# Designing a minibinder against a DUF6998 domain-containing protein

The target is a DUF6998 domain-containing protein from Alphaproteobacteria.

Target sequence: MALKLSSKTNSQLLALIADCQNELRSRDVIQSANIVGDLAETYVCSALGLKRQGKSAKGVDAVGPDGTRYEIKGRRLTPWNKSRQLSALRGLDQKPFDVLAGVLFDERFQVQRAALIPYQVVRKRAGPMPRVNAHRFLLKDIVWDMPGVIDITDNVRKAEQAL

Starting minibinder sequence: MSASDDDDREWARELQAFMPEALRDPKKGRRLVGLLEDAIEEADDPEMRRRFEAILREYRRRQ

This is the structural model for those sequences.
Amino acid sequence: MALKLSSKTNSQLLALIADCQNELRSRDVIQSANIVGDLAETYVCSALGLKRQGKSAKGVDAVGPDGTRYEIKGRRLTPWNKSRQLSALRGLDQKPFDVLAGVLFDERFQVQRAALIPYQVVRKRAGPMPRVNAHRFLLKDIVWDMPGVIDITDNVRKAEQAL
Amino acid sequence: MSASDDDDREWARELQAFMPEALRDPKKGRRLVGLLEDAIEEADDPEMRRRFEAILREYRRRQ
Repeated sequence: MALKLSSKTNSQLLALIADCQNELRSRDVIQSANIVGDLAETYVCSALGLKRQGKSAKGVDAVGPDGTRYEIKGRRLTPWNKSRQLSALRGLDQKPFDVLAGVLFDERFQVQRAALIPYQVVRKRAGPMPRVNAHRFLLKDIVWDMPGVIDITDNVRKAEQAL
Repeated sequence: MSASDDDDREWARELQAFMPEALRDPKKGRRLVGLLEDAIEEADDPEMRRRFEAILREYRRRQ
């Protein structure tokens, strides 16, 4: 059944957003208001068999069977915001992770591209954000050409389709 | 204006803001230079390339 969104009030549209988010949450596809970040974690952990670290206030988002520590970040690209900036990386100089998993989504939340990025590539390319004691990383397309970066787009897309 | 130009504008502001620390600490100075050289090479917009080059020239002049 096709939805005719233009016939709905703002209140009806907000209720639909809430209902869709509640359904995704009931399926454990998302866990918070950060839909994009939650999708990235769900898909990457499923694709690579990682153990999600869940409620940890410290440490990384996931750990692999061999103990490799994964930080996982997603970015949704839209016509009104095409920035490749991932969320700020805190404590980067203390090597808080071994690998950054970055996932780009299109406007409709479909997986567009994904990479495993070694810590040394992240640290070299990340720029300081002096006022917030963090680092900025831009997930540009050139990153996929860098030594040690692994393209996991197909793996993440398979997880997306299976879930 | 392309999406990479918006990112580059924010990047230039952040690298400019990092300048005082880079001038005080040689390790941070080398990091600033590397980031600027990458930005210059990767910039699609000639105006943004010139901005990054200007930041690098300023750093080297004040060093």

All structures and outcomes here are computed rather than measured, with effects on binding predicted by scoring modelled interfaces.

## The acidic side chains of both helices

What does Asp7→Ser/Glu42→Lys, with one substitution in each binder helix, do to the starting design?

The new design scores below it and settles into a different pose. Asp7 hydrogen-bonds to the target's Ser83 and the backbone of Arg84, and rests against Ser83 and Leu138. Serine keeps the Arg84 bond and the Leu138 contact but loses Ser83.

Glu42 forms salt bridges with the target's Arg125 and Lys140 and lies against Ile142. Lysine gives these up, instead leaning on Arg125 and bonding to the backbone of Ala126. Bringing a positive charge to a basic patch is a likely cost, though either substitution could contribute. The start remains the working design.

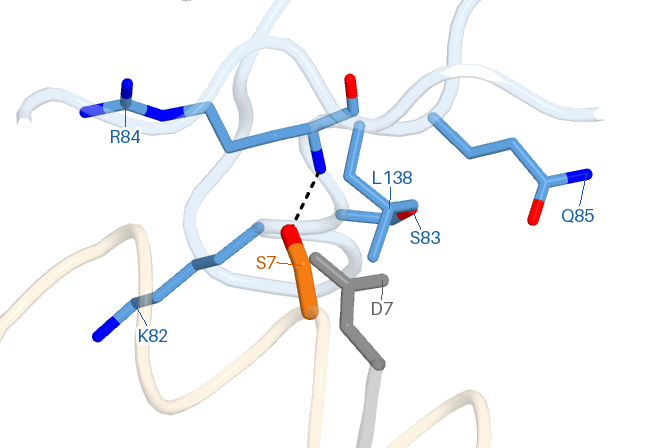
Asp7→Ser is shown near the target's Ser83, Arg84 and Leu138, with the old side chain gray, the new one orange and target residues blue. Dashes in these pictures mark polar contacts in a single prediction; the text goes by what most predictions agree on, which may be fewer bonds.

How does Glu10→Asp/Glu14→His/Glu42→Ala compare?

It scores far below the working design, and no reliable pose emerges. In helix 1, Glu10 and Glu14 both pair with the target's Arg136. Aspartate keeps the charge with less reach, while histidine is mostly neutral. Alanine at 42 can form neither of the salt bridges to the target's Arg125 and Lys140. Weakening both charged sites at once plausibly explains the drop, and the substitutions are discarded.

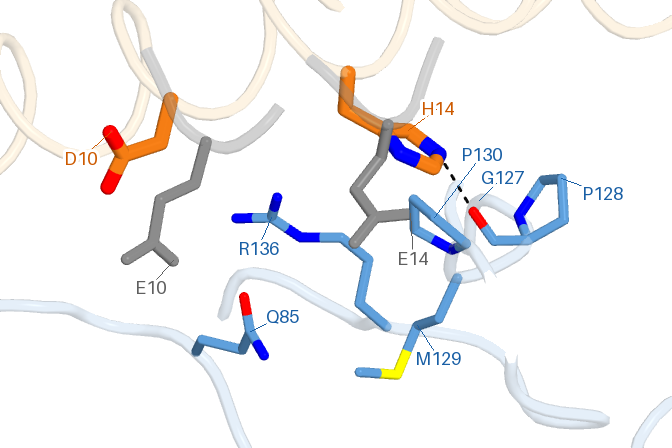
Glu10→Asp and Glu14→His are drawn with the target's Arg136 and Gly127 through Pro130.

## The middle of helix 1 and its surroundings

What happens with Trp11→Met/Phe18→Tyr, both in helix 1?

This pair scores above the starting design and becomes the working design. Trp11 lies across the target's Gly127, Arg136 and Leu138, whereas the slimmer methionine keeps only Leu138. Phe18 touches the target's Pro128, and tyrosine reaches both Pro128 and Pro130. The binder's Glu14 also gains contact with Pro130, and its Leu15 with Pro128.

Aromatic rings stack well on prolines, and a smaller residue at 11 may let the helix settle closer to them. Neither substitution is tested alone, so the credit belongs to the pair.

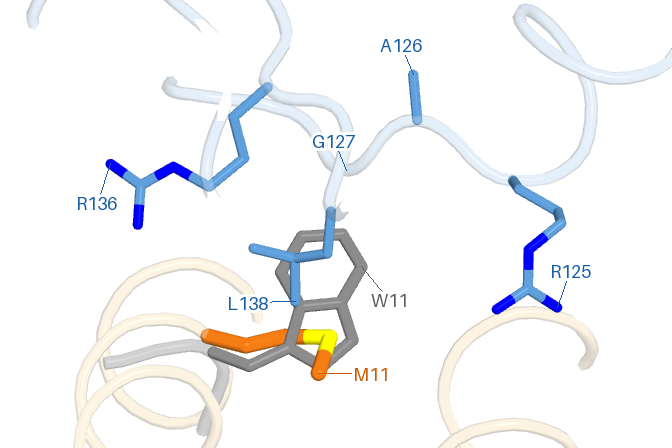
Trp11→Met appears beside the target's Gly127, Arg136 and Leu138.

Where does Asp7→Leu/Ala17→Leu/Tyr18→Val, spread along helix 1, leave the design?

It lands far below the working design, without a dependable pose, and is dropped. Leucine cannot make Asp7's hydrogen bonds to the target's Ser83 and Arg84. Ala17 only grazes the target's Pro130, so what a larger residue does there is uncertain. Valine lacks the ring that Tyr18 lays over Pro128 and Pro130, and it suits a helix less well. Any of these changes could be responsible.

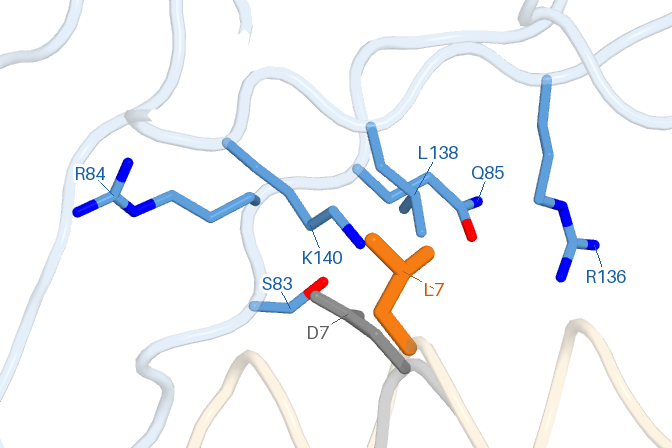
Asp7→Leu is laid onto the earlier design's pose, near the target's Ser83, Arg84 and Leu138.

## Helix 2 and the residues outside it

What follows from Tyr18→Ala in helix 1 together with Arg31→His in helix 2?

The score falls far below the working design's, and the binder cannot be placed with confidence. Alanine removes most of the side chain that covers the target's Pro128 and Pro130. Arg31 by now forms a salt bridge with the target's Asp93 and a hydrogen bond to the backbone of Arg123, despite sitting near that arginine's positive charge. Histidine is shorter and usually uncharged, so it probably cannot do both jobs. The two losses cannot be weighed separately, and Tyr18 and Arg31 stay.

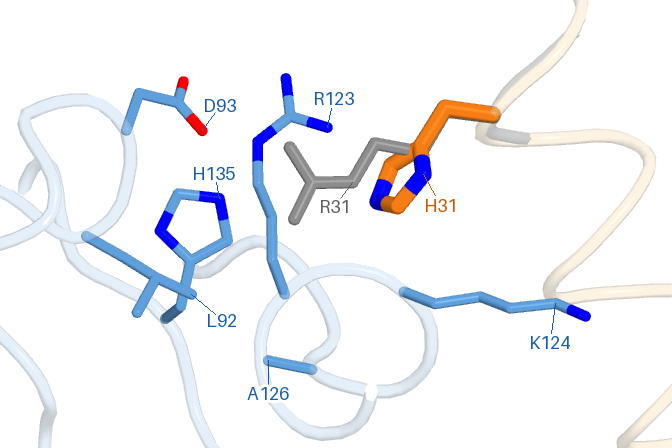
Arg31→His is overlaid on the earlier design's pose, with the target's Asp93, Arg123 and Ala126.

What is the effect of Glu42→Asn alone, in helix 2?

The design scores far below the working design and has no trustworthy pose. Glutamate reaches the target's Arg125 and Lys140 with its carboxylate while also touching Ile142. Asparagine is still polar, but it is neutral and one carbon shorter. This single substitution shows that position 42 matters in its own right, probably through charge, reach or both. Glu42 is retained.

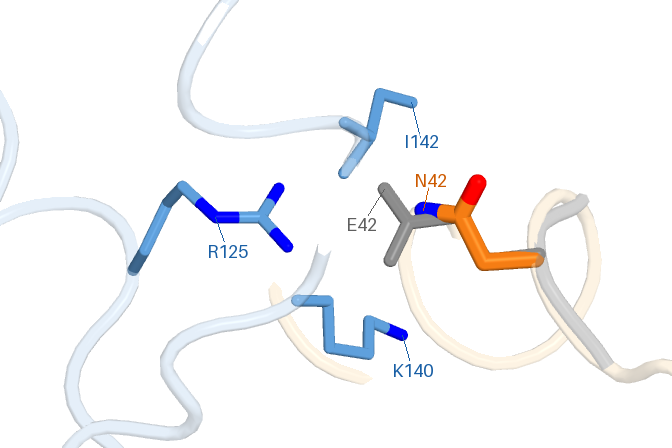
Glu42→Asn is placed on the earlier design's pose, beside the target's Arg125, Lys140 and Ile142.

How does Gln16→Leu, in helix 1, fare?

It scores above the working design and is carried forward. Neither glutamine nor leucine makes a lasting contact with the target, so the contacts do not explain the gain. Leucine favors helices and might steady the binder's own fold, but that is conjecture.

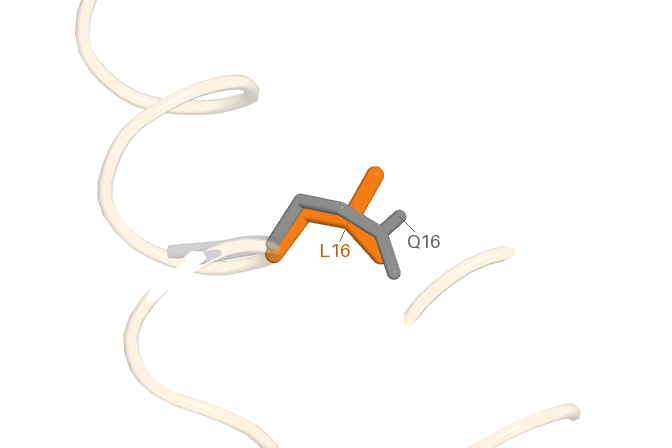
Gln16→Leu is shown with no target residue close enough to be drawn.

## Position 14 and other contacts along the helices

What does Glu14→Ile do in the middle of helix 1?

This design comes in far below the working design, with no convincing pose, so glutamate stays. At this stage Glu14 rests against the target's Met129 and Pro130, which might seem to invite a hydrophobic residue. However, isoleucine branches close to the backbone and may fit poorly. It also removes a negative charge from the neighborhood of the target's Arg136, although Glu14 shows no salt bridge in this working design.

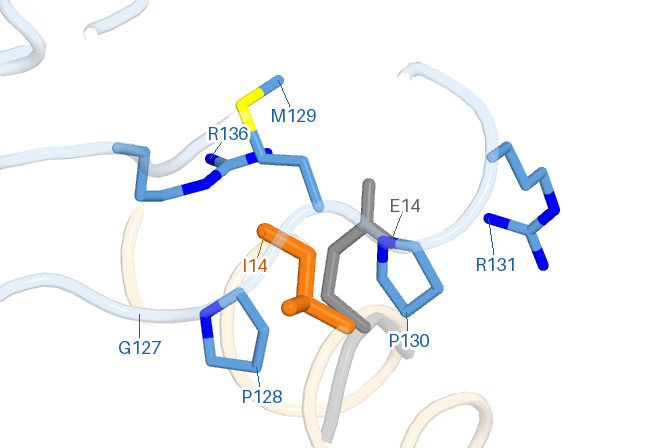
Glu14→Ile is superimposed on the earlier design's pose, near the target's Met129, Pro130 and Arg136.

How does Asp6→Asn/Glu14→Asp/Met19→Ala turn out?

The combination scores above the working design and replaces it. Positions 6 and 19 have no persistent contact with the target before or after. Asp14 keeps the contacts with the target's Met129 and Pro130 and adds a salt bridge to Arg136.

Elsewhere, the binder's Met11 gains contact with the target's Gly127 and Arg136, while its Arg13 comes near the like charge of Arg136. The binder's Glu10 and Glu42 lose some packing against Arg136 and Lys140, respectively, but keep their salt bridges. The added salt bridge is an appealing explanation, though Asp14 is not tested apart from the other two substitutions.

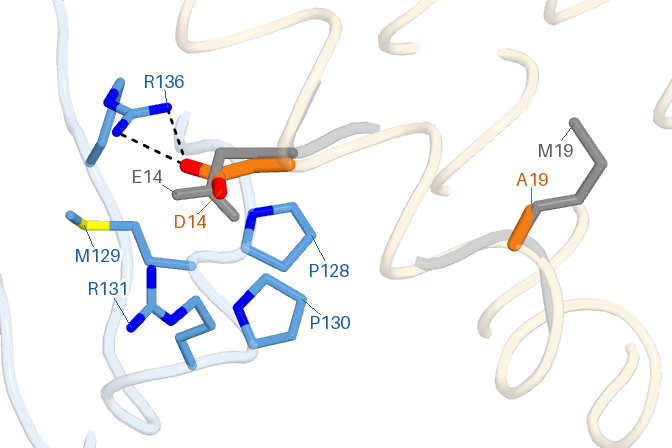
Glu14→Asp and Met19→Ala are shown with the target's Pro128, Met129, Pro130 and Arg136.

What comes of Ala3→Lys/Arg31→Lys/Glu42→Asp, which spans both helices?

It scores far below the working design, yields no reliable pose and is set aside. Ala3 touches the target's Lys82, so lysine there could bring like charges together. The other two substitutions preserve charge but alter geometry. Lys31 lacks the broad guanidinium group with which arginine can engage the target's Asp93 and Arg123 backbone, and Asp42 may be too short to span Arg125 and Lys140. These are possible causes that the triple change cannot distinguish.

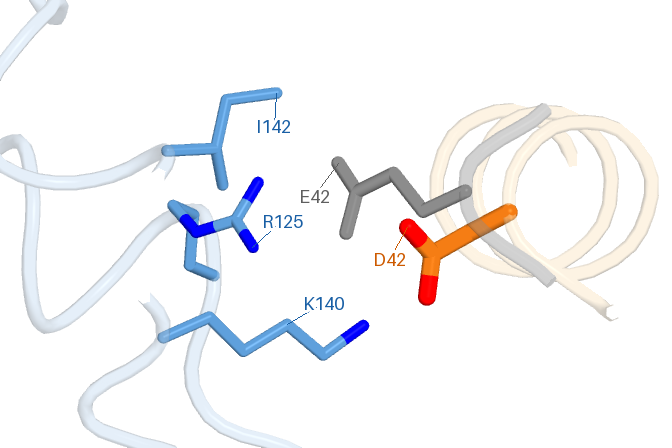
Glu42→Asp is laid onto the earlier design's pose, facing the target's Arg125, Lys140 and Ile142.

What does Glu42→Asn do now that helix 1 carries further substitutions?

Once again the score is far below the working design's, and the pose is undetermined. Glu42 still bridges the target's Arg125 and Lys140 and touches Ile142. The changes in helix 1 apparently cannot make up for losing that arrangement, so glutamate remains.

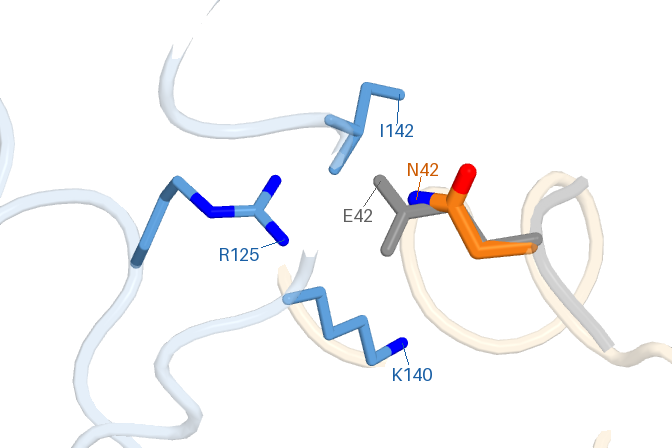
Glu42→Asn is set on the earlier design's pose among the target's Arg125, Lys140 and Ile142.

How does the design respond to Ala17→Ile in helix 1 with Leu35→Asp in helix 2?

It drops far below the working design and lacks a credible pose, so neither substitution is kept. Ala17 just brushes the target's Pro130, and isoleucine might crowd that spot. Leu35 lies against the target's Arg125 and Gly127. An acid near arginine may look attractive, but leucine probably supplies nonpolar packing, and a partly buried aspartate would pay a price for shedding water. Either change could account for the result.

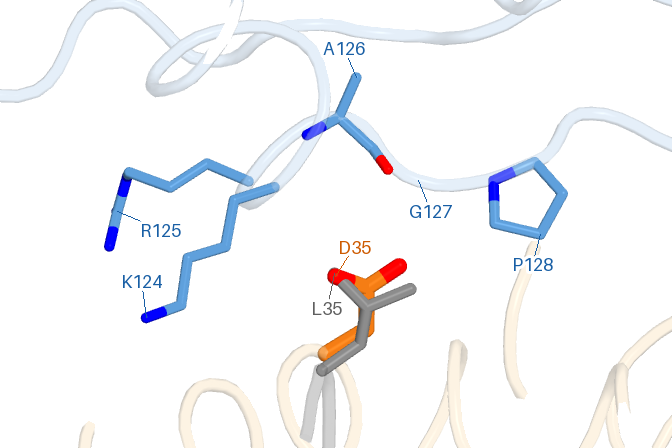
Leu35→Asp is overlaid on the earlier design's pose, next to the target's Arg125, Ala126 and Gly127.

## The face of helix 1

What is the result of Met11→Gln?

The design scores far below the working design, and its placement is uncertain. Met11 nestles against the target's Gly127 and Arg136. Glutamine is similar in size but ends in a polar amide that needs hydrogen-bond partners. Since both tryptophan and methionine support a pose, the site seems to prefer a largely nonpolar side chain. Met11 stays.

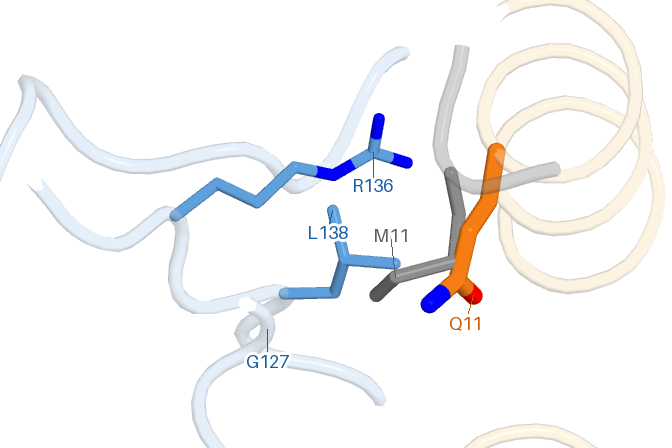
Met11→Gln is drawn with the target's Gly127, Arg136 and Leu138.

How does Asp14→Leu compare with the working design?

It scores far below, with no dependable pose, and is discarded. Leucine could in principle pack against the target's Met129 and Pro130, but it cannot replace aspartate's salt bridge to Arg136. Leucine is also comfortable in helices, which suggests that the earlier result with isoleucine involves more than awkward branching.

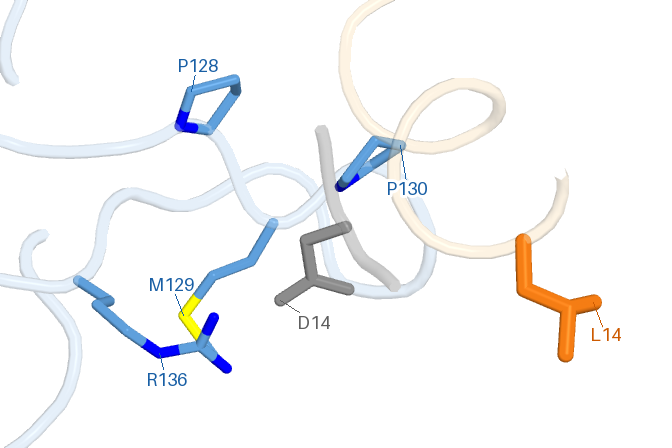
Asp14→Leu is placed on the earlier design's pose, near the target's Met129, Pro130 and Arg136.

And what about Asp14→Ile?

This too scores far below the working design and gives no reliable pose. The aspartate that touches the target's Met129 and Pro130 and pairs with Arg136 is therefore kept. Isoleucine has now scored below both glutamate and aspartate, so the best inference is that this position wants a negative charge, even beside nonpolar neighbors.

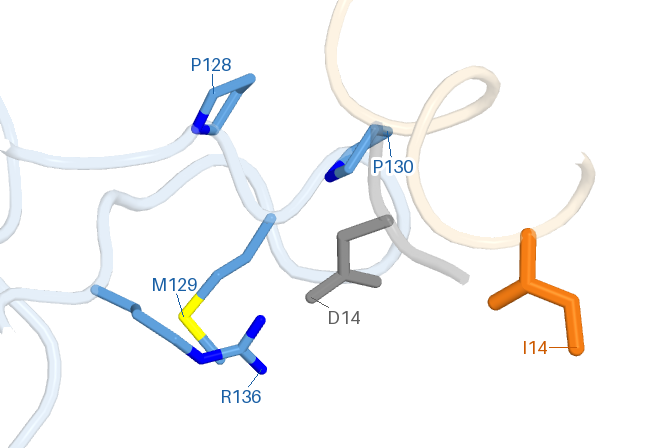
Asp14→Ile is superimposed on the earlier design's pose, with the target's Met129, Pro130 and Arg136.

What happens when Ala3→Ser/Asp14→Glu/Glu42→Asn are combined?

The design scores far below the working design, has no well-defined pose and is not carried forward. Serine adds a hydroxyl where Ala3 meets the target's Lys82. Glutamate at 14 lengthens the side chain that pairs with the target's Arg136, but earlier working designs accommodate it. Asn42 removes the charge that engages the target's Arg125 and Lys140, and it causes a large drop by itself. It is the likeliest cause, so little can be concluded about the other two.

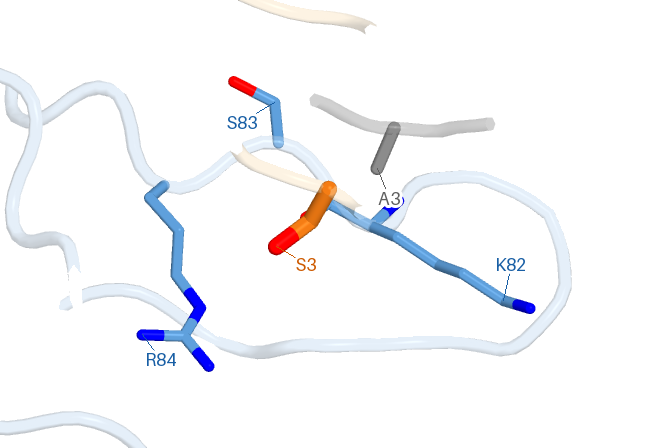
Ala3→Ser is shown beside the target's Lys82, Ser83 and Arg84.

## The whole interface

The best design carries Asp6→Asn/Trp11→Met/Glu14→Asp/Gln16→Leu/Phe18→Tyr/Met19→Ala. It scores far above the start, and its interface is predicted with confidence.

Its sequence is: MSASDNDDREMARDLLAYAPEALRDPKKGRRLVGLLEDAIEEADDPEMRRRFEAILREYRRRQ

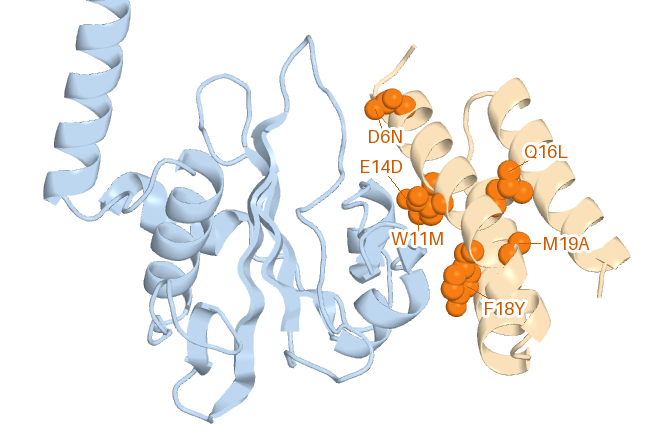
The whole final complex is shown with the target pale blue, the binder pale orange and the side chains that differ from the start as orange spheres.

The predictions favor a binder that offers acids to this target's basic residues and nonpolar surfaces to the stretch around its prolines. Single substitutions give the firmest support to three binder positions. Position 42 favors glutamate, reaching the target's Arg125 and Lys140. Position 14 favors an acid near the target's Arg136, with aspartate in the best design. Position 11 favors a nonpolar side chain such as methionine against the target's Gly127 and Arg136.

Other preferences rest on combined substitutions and modelled contacts. On helix 1, they are a small residue at 3 by the target's Lys82, Asp7 bonding to the Ser83–Arg84 loop, Glu10 pairing with Arg136, and Leu15 and an aromatic Tyr18 covering the prolines. On helix 2, they are Arg31 reaching the target's Asp93 and Arg123 backbone, and Leu35 lying against Arg125 and Gly127. Leucine is also favored at binder position 16, for reasons the contacts do not reveal.

The predictions argue most clearly against asparagine at 42, leucine or isoleucine at 14, and glutamine at 11. More tentatively, they discourage any other replacement of Glu42, removing the ring at 18, enlarging Ala17, shortening Arg31 or putting a charge at 35.